# A minibinder against a bacterial YlxR family protein

The starting design was a helical minibinder of 92 residues that rested its third and fourth helices against a bacterial YlxR family protein.

Target sequence: MERTCLVTKTKAHPSALLRFTVQNGQLVFDETFKASGRGGYVLKDKVALEKLPKLAGKIAYFLKKKKVEVSLDELEKVKAQALIN

Starting design: QRMRDKLNIIKAAARRIAEENKDNPKIHRKAQQLEQQTQKTLQQPEPTAEIVKEAAEEVADVIIDEEDPSMEELKVFDTLVDIIFILEELLQ

Along helix 4, the binder's Phe77, Val81, Ile84 and Phe85 gathered around target Tyr61, while Leu74 lay against target Leu6 and Lys9. Acidic side chains bordered this nonpolar patch: binder Asp65, Asp68, Asp78 and Asp82 formed salt bridges with target Lys65, Lys11, Lys9 and Lys58, respectively.

Nothing was measured in a lab; structures and outcomes alike were a model's predictions. Each mutant was made from, and compared with, the best design so far, called the template.

## The nonpolar face of helix 4

The first mutant combined L74K and F77R. Leu74 had touched target Leu6 and Lys9, and Phe77 had lain against target Lys58, Tyr61 and Phe62. It ranked far worse, and the model could not place it with confidence. Positive charges probably suited neither the nonpolar patch nor the lysines around it, though the two edits were not separated.

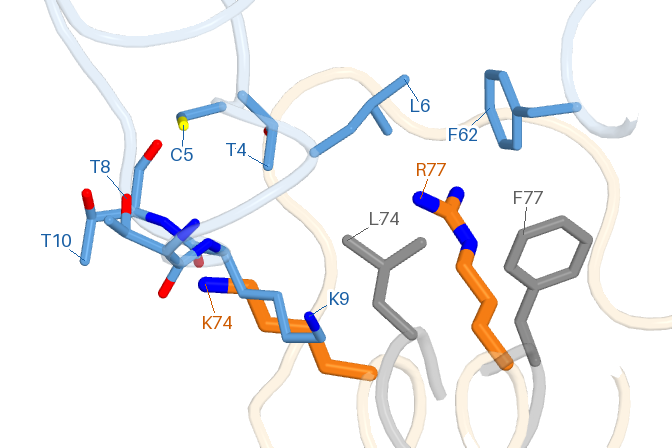
L74K and F77R overlaid on the template's pose near target Leu6, Lys9 and Phe62, with old side chains in gray, new ones in orange and target residues in blue. In every panel, a dashed line is a polar contact in that particular model; some don't hold up in repeat predictions, and the text doesn't count them.

F77K changed only the ring that met target Lys58, Tyr61 and Phe62. Predicted affinity decreased sharply. No reliable pose emerged, which suggested that a flexible, charged chain could not stand in for a phenyl ring beside the target's two aromatic residues.

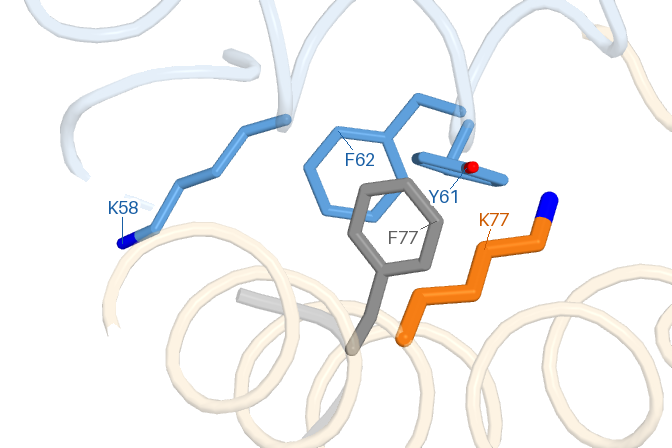
F77K beside target Lys58, Tyr61 and Phe62.

Farther along the helix, V81D and F85L replaced a valine touching target Lys58 and Tyr61 and a phenylalanine touching target Gly57 and Tyr61. By the model, this mutant was much less likely to bind. Its placement was uncertain. Burying a carboxylate may have been costly, as may losing a broad ring.

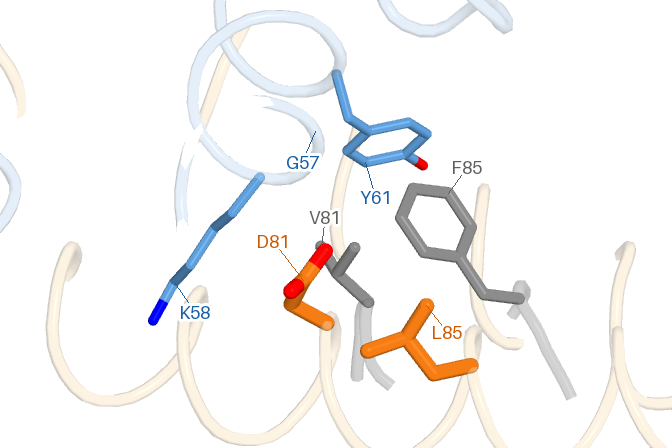
V81D and F85L with target Gly57, Lys58 and Tyr61.

I84A shortened a side chain whose one target partner was Tyr61. The edit was predicted to be strongly deleterious, and the complex had no dependable arrangement. A methyl group was presumably too small to support the tyrosine ring.

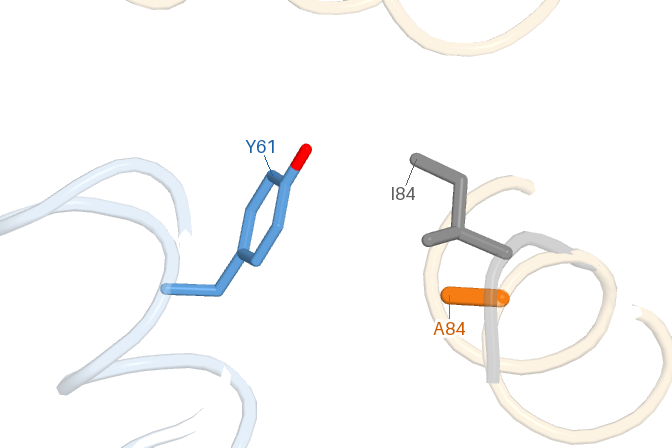
I84A superimposed on the template's pose next to target Tyr61.

I84F put an aromatic ring at the same contact with target Tyr61. This mutant ranked far worse and could not be confidently positioned. Nonpolar character alone seemed insufficient here, and the ring may have been too bulky for the space.

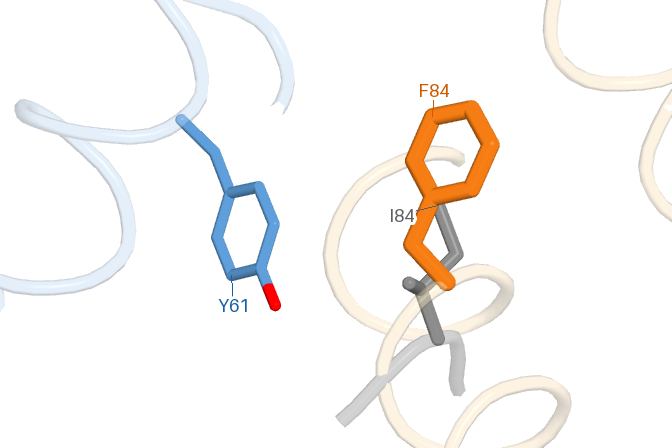
I84F next to target Tyr61.

## Helix 3, the connecting loop and the charged rim

I64A came together with K75I. Ile64 had touched target Tyr61, Phe62 and Lys65 and made a backbone hydrogen bond to target Arg38; Lys75 had lain against target Lys9. The mutant ranked better and became the template, carrying both edits forward.

Ala64 kept the old contacts except the one with Tyr61, and Ile75 still met Lys9. Binder Glu66 gained a backbone hydrogen bond to target Arg38, while binder Asp78 lost one to target Lys58. Removing a positive charge beside Lys9 may have eased repulsion, or the smaller residue at 64 may have let the loop settle. Neither edit was tested alone.

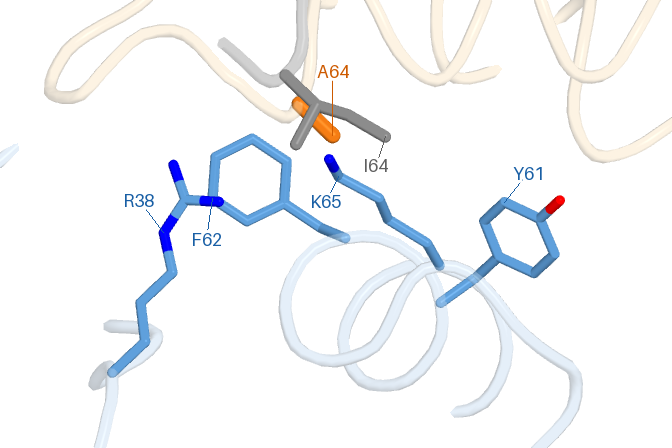
I64A among target Arg38, Tyr61, Phe62 and Lys65.

D68S and D82P replaced two acids. Asp68 had hydrogen-bonded to target Thr4 and paired with target Lys11, and Asp82 had paired with target Lys58. A large decrease in predicted affinity followed. Ser68 kept the hydrogen bond, but both salt bridges vanished, and helix 3 traded its contacts with target Lys65 for ones with target Tyr61 and Lys64. Lost charge pairing and a proline's strain on helix 4 were both plausible causes.

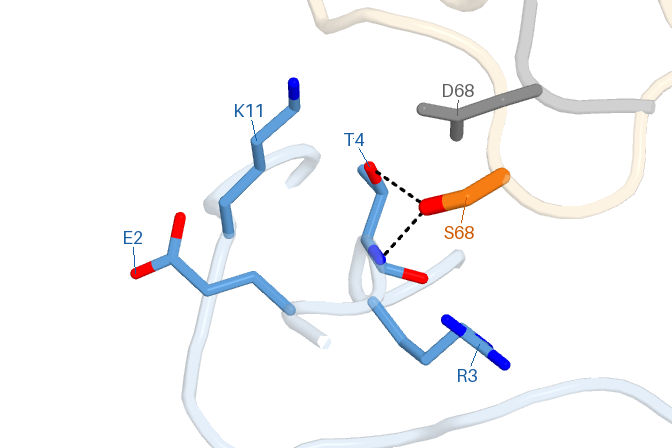
D68S near target Glu2, Arg3, Thr4 and Lys11.

Next, P69R changed a loop proline resting on target Phe62, and D82K changed the partner of target Lys58. The pair was predicted to be highly deleterious. The model found no convincing pose, perhaps because the new positive charges faced an already basic surface, or because the loop lost the proline's stiffness.

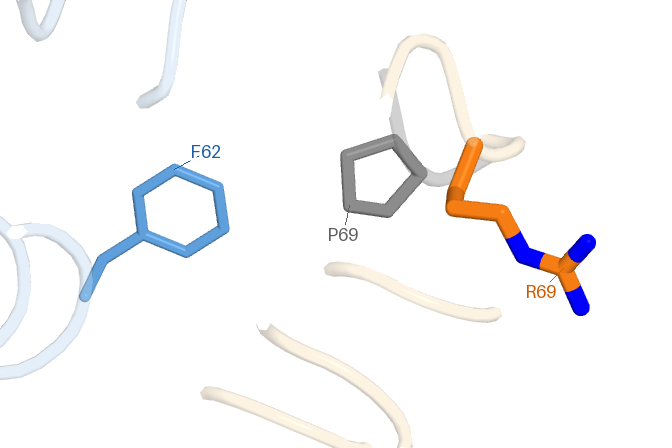
P69R laid onto the template's pose beside target Phe62.

## Outside the interface: the amino terminus

Q1N shortened the binder's first residue, which had no steady contact with the target. Predicted affinity increased, and the edit joined the template. Asn1 made no steady contact either, so the interface offered no explanation for the gain.

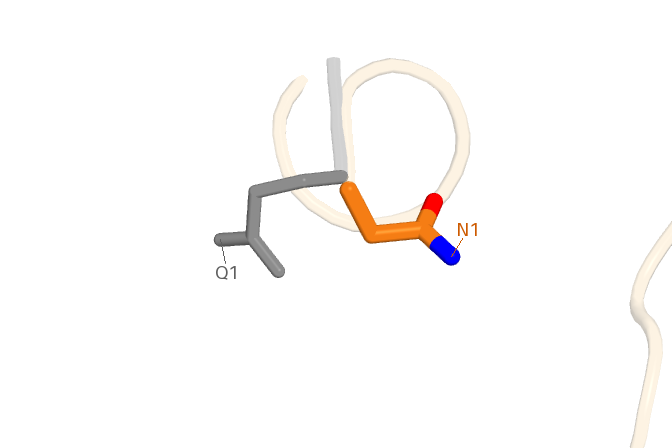
Q1N, with no target residue near enough to be drawn.

## Helix 4 opposite target Tyr61 and Lys67

F77L placed an aliphatic side chain where the template's ring touched target Tyr61 and Phe62. The mutant ranked far worse. Leu77 reached only Phe62, while helix 3 picked up contacts with Tyr61 and lost others with target Lys65. Binder Leu74 also left target Leu6. Leucine apparently could not span both aromatic residues, and the interface rearranged around the gap.

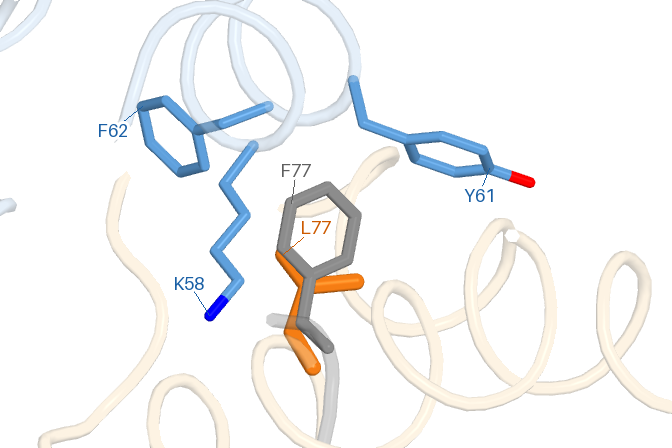
F77L with target Lys58, Tyr61 and Phe62.

I84W and F85Q altered two neighbors on target Tyr61, of which Phe85 also reached target Lys67 in this template. The model judged binding much less likely and gave no trustworthy pose. Tryptophan may have crowded position 84, as phenylalanine seemed to, while glutamine offered less nonpolar surface at 85.

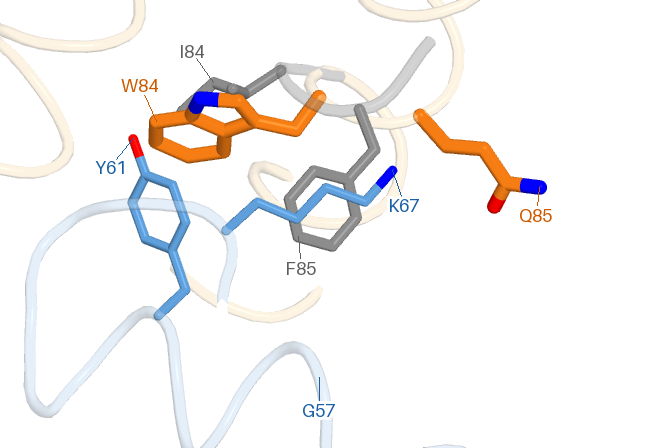
I84W and F85Q overlaid on the template's pose with target Gly57, Tyr61 and Lys67.

E88Q removed the charge from a glutamate that only grazed target Lys67. It ranked worse. Gln88 kept the same marginal contact, so the difference may have been electrostatic: an acid can attract a nearby lysine without forming a steady salt bridge.

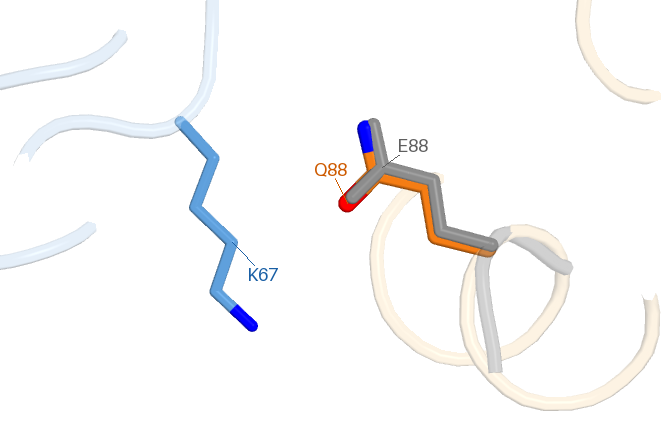
E88Q near target Lys67.

I84N exchanged the isoleucine on target Tyr61 for a polar residue of similar size. Predicted affinity decreased steeply. Asn84 still touched the tyrosine, but binder Ala64 and Asp65 lost target Lys65, and binder Leu74 lost target Phe62. New contacts formed elsewhere with target Thr4, Tyr61 and Lys64. An amide was probably a poor partner for the ring, and asparagine also tends to destabilize helices.

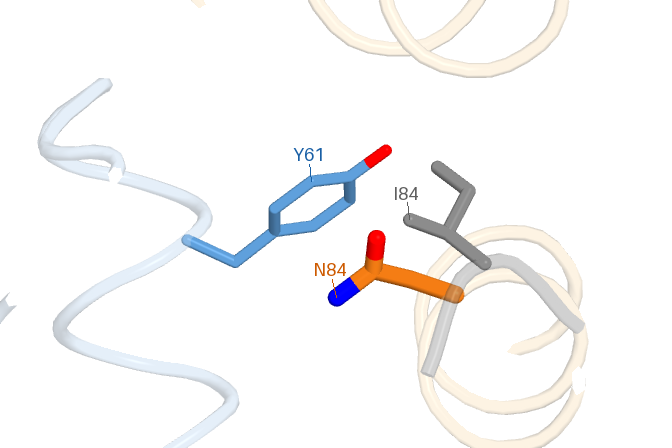
I84N against target Tyr61.

F77Y added a hydroxyl to the ring on target Tyr61 and Phe62, while F85D put an acid in place of the ring on target Tyr61 and Lys67. Together they were predicted to be severely deleterious, leaving the binding mode unresolved. The hydroxyl might have lacked room, or aspartate might have left Tyr61 uncovered; this mutant could not distinguish the two.

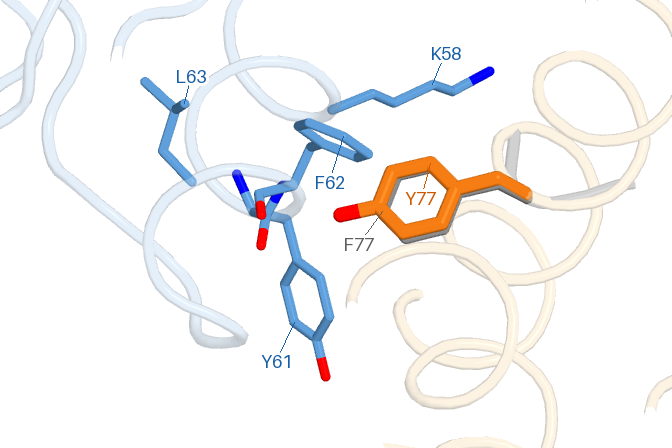
F77Y superimposed on the template's pose among target Lys58, Tyr61, Phe62 and Leu63.

## The loop and the aromatic patch

E66Q changed a loop residue that made a backbone hydrogen bond to target Arg38. The edit was predicted to be neutral and was not kept. Gln66 made the same bond, as was reasonable for an interaction that did not use the binder's side chain.

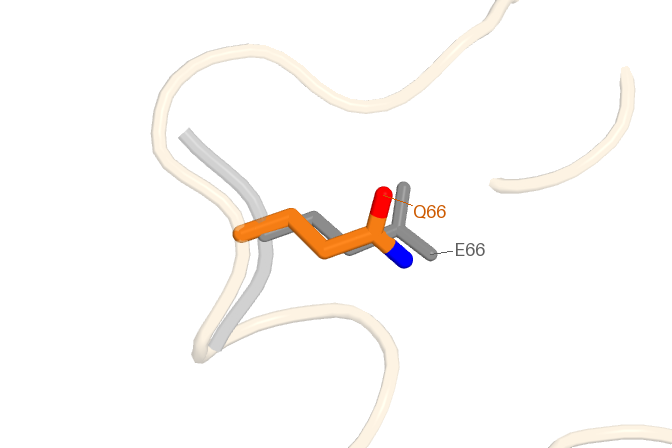
E66Q, with no target residue within drawing range.

I84V removed one carbon from the side chain on target Tyr61. The mutant ranked about the same, and the template retained isoleucine. Val84 only brushed the tyrosine. Set beside alanine, phenylalanine and asparagine, this suggested that a compact, branched, nonpolar shape mattered more than close contact with the ring.

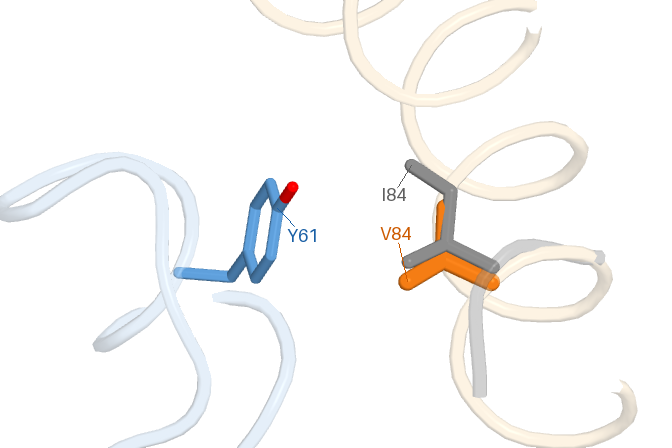
I84V beside target Tyr61.

P69D was paired with F77L. Both original residues had touched target Phe62, and Phe77 had also touched target Tyr61. By the model, the mutant was far less likely to bind, and no clear pose was found. F77L had been very costly alone and could have accounted for this, so the effect of Asp69 remained unknown.

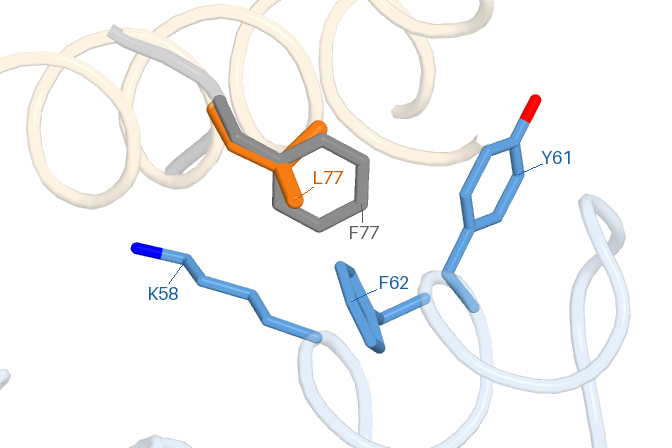
F77L laid onto the template's pose near target Lys58, Tyr61 and Phe62.

F85W enlarged the ring that met target Tyr61 and Lys67. This edit was predicted to be beneficial and entered the template. Trp85 lay against target Gly57, Lys58 and Tyr61. Because glycine has no side chain, the target helix probably offered an open surface there, which the broad indole could cover more fully.

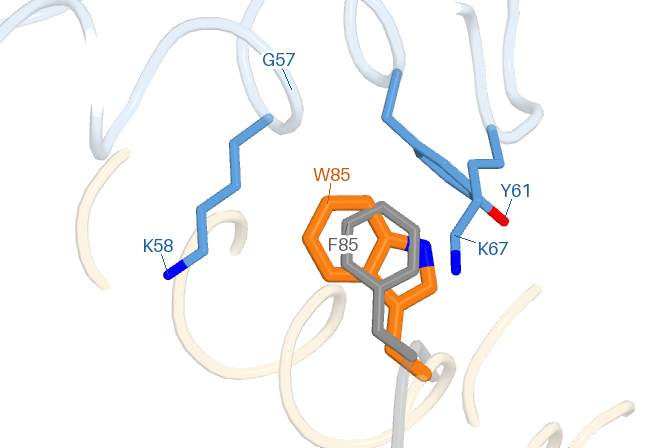
F85W with target Gly57, Lys58, Tyr61 and Lys67.

## Outside the interface: helix 1

R2K swapped one basic residue for another at a position with no lasting target contact. Predicted affinity was essentially unchanged, and the template kept Arg2. Lys2 likewise found no steady partner, consistent with a conservative change away from the binding face.

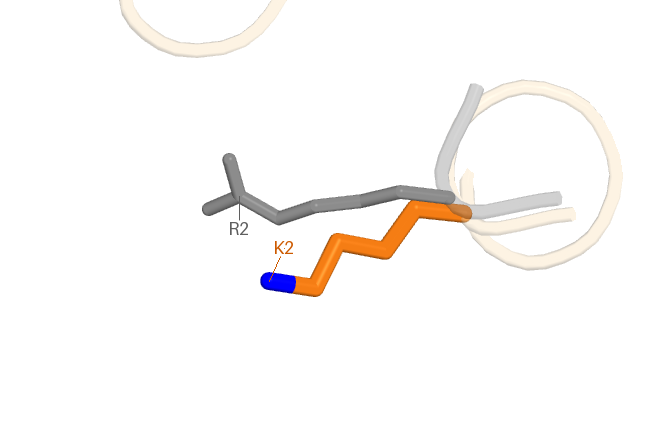
R2K, with no target residue close enough to be shown.

## The whole interface

The best design carried Q1N, I64A, K75I and F85W. It ranked far better than the starting design, and its interface was modelled with confidence.

Final design: NRMRDKLNIIKAAARRIAEENKDNPKIHRKAQQLEQQTQKTLQQPEPTAEIVKEAAEEVADVIADEEDPSMEELIVFDTLVDIIWILEELLQ

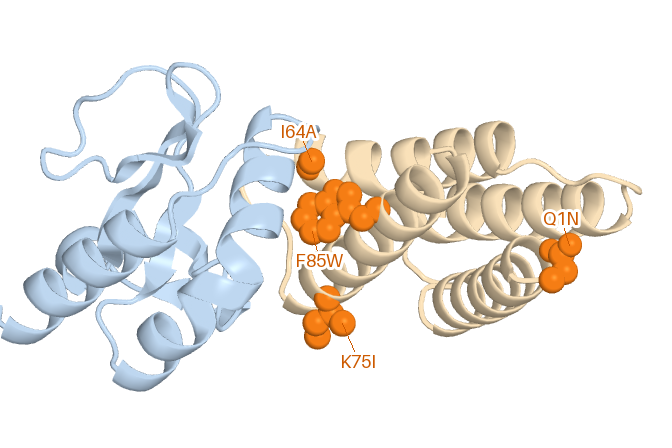
The final complex, with the target in pale blue, the binder in pale orange and side chains that differ from the start as orange spheres.

The predictions favored a closely fitted nonpolar core around target Tyr61 and Phe62. On the binder, that meant phenylalanine at 77, isoleucine or valine at 84, and tryptophan at 85, reaching over target Gly57. Leu74 and Val81 completed this face, although they were changed only alongside other edits. Alanine at 64 and isoleucine at 75 were favored as a pair, and asparagine at 1 for no visible reason.

Around the core, the favored design presented acids to the target's basic residues. Binder Asp65, Glu67, Asp68, Asp78 and Asp82 paired with target Lys65, Arg3, Lys11, Lys9 and Lys58, respectively, and glutamate was preferred to glutamine at binder position 88. The predictions argued against charges in the core, leucine at 77, and a tiny, aromatic or polar residue at 84. On the weaker evidence of paired edits, they also argued against giving up the rim's salt bridges or placing proline or lysine at 82.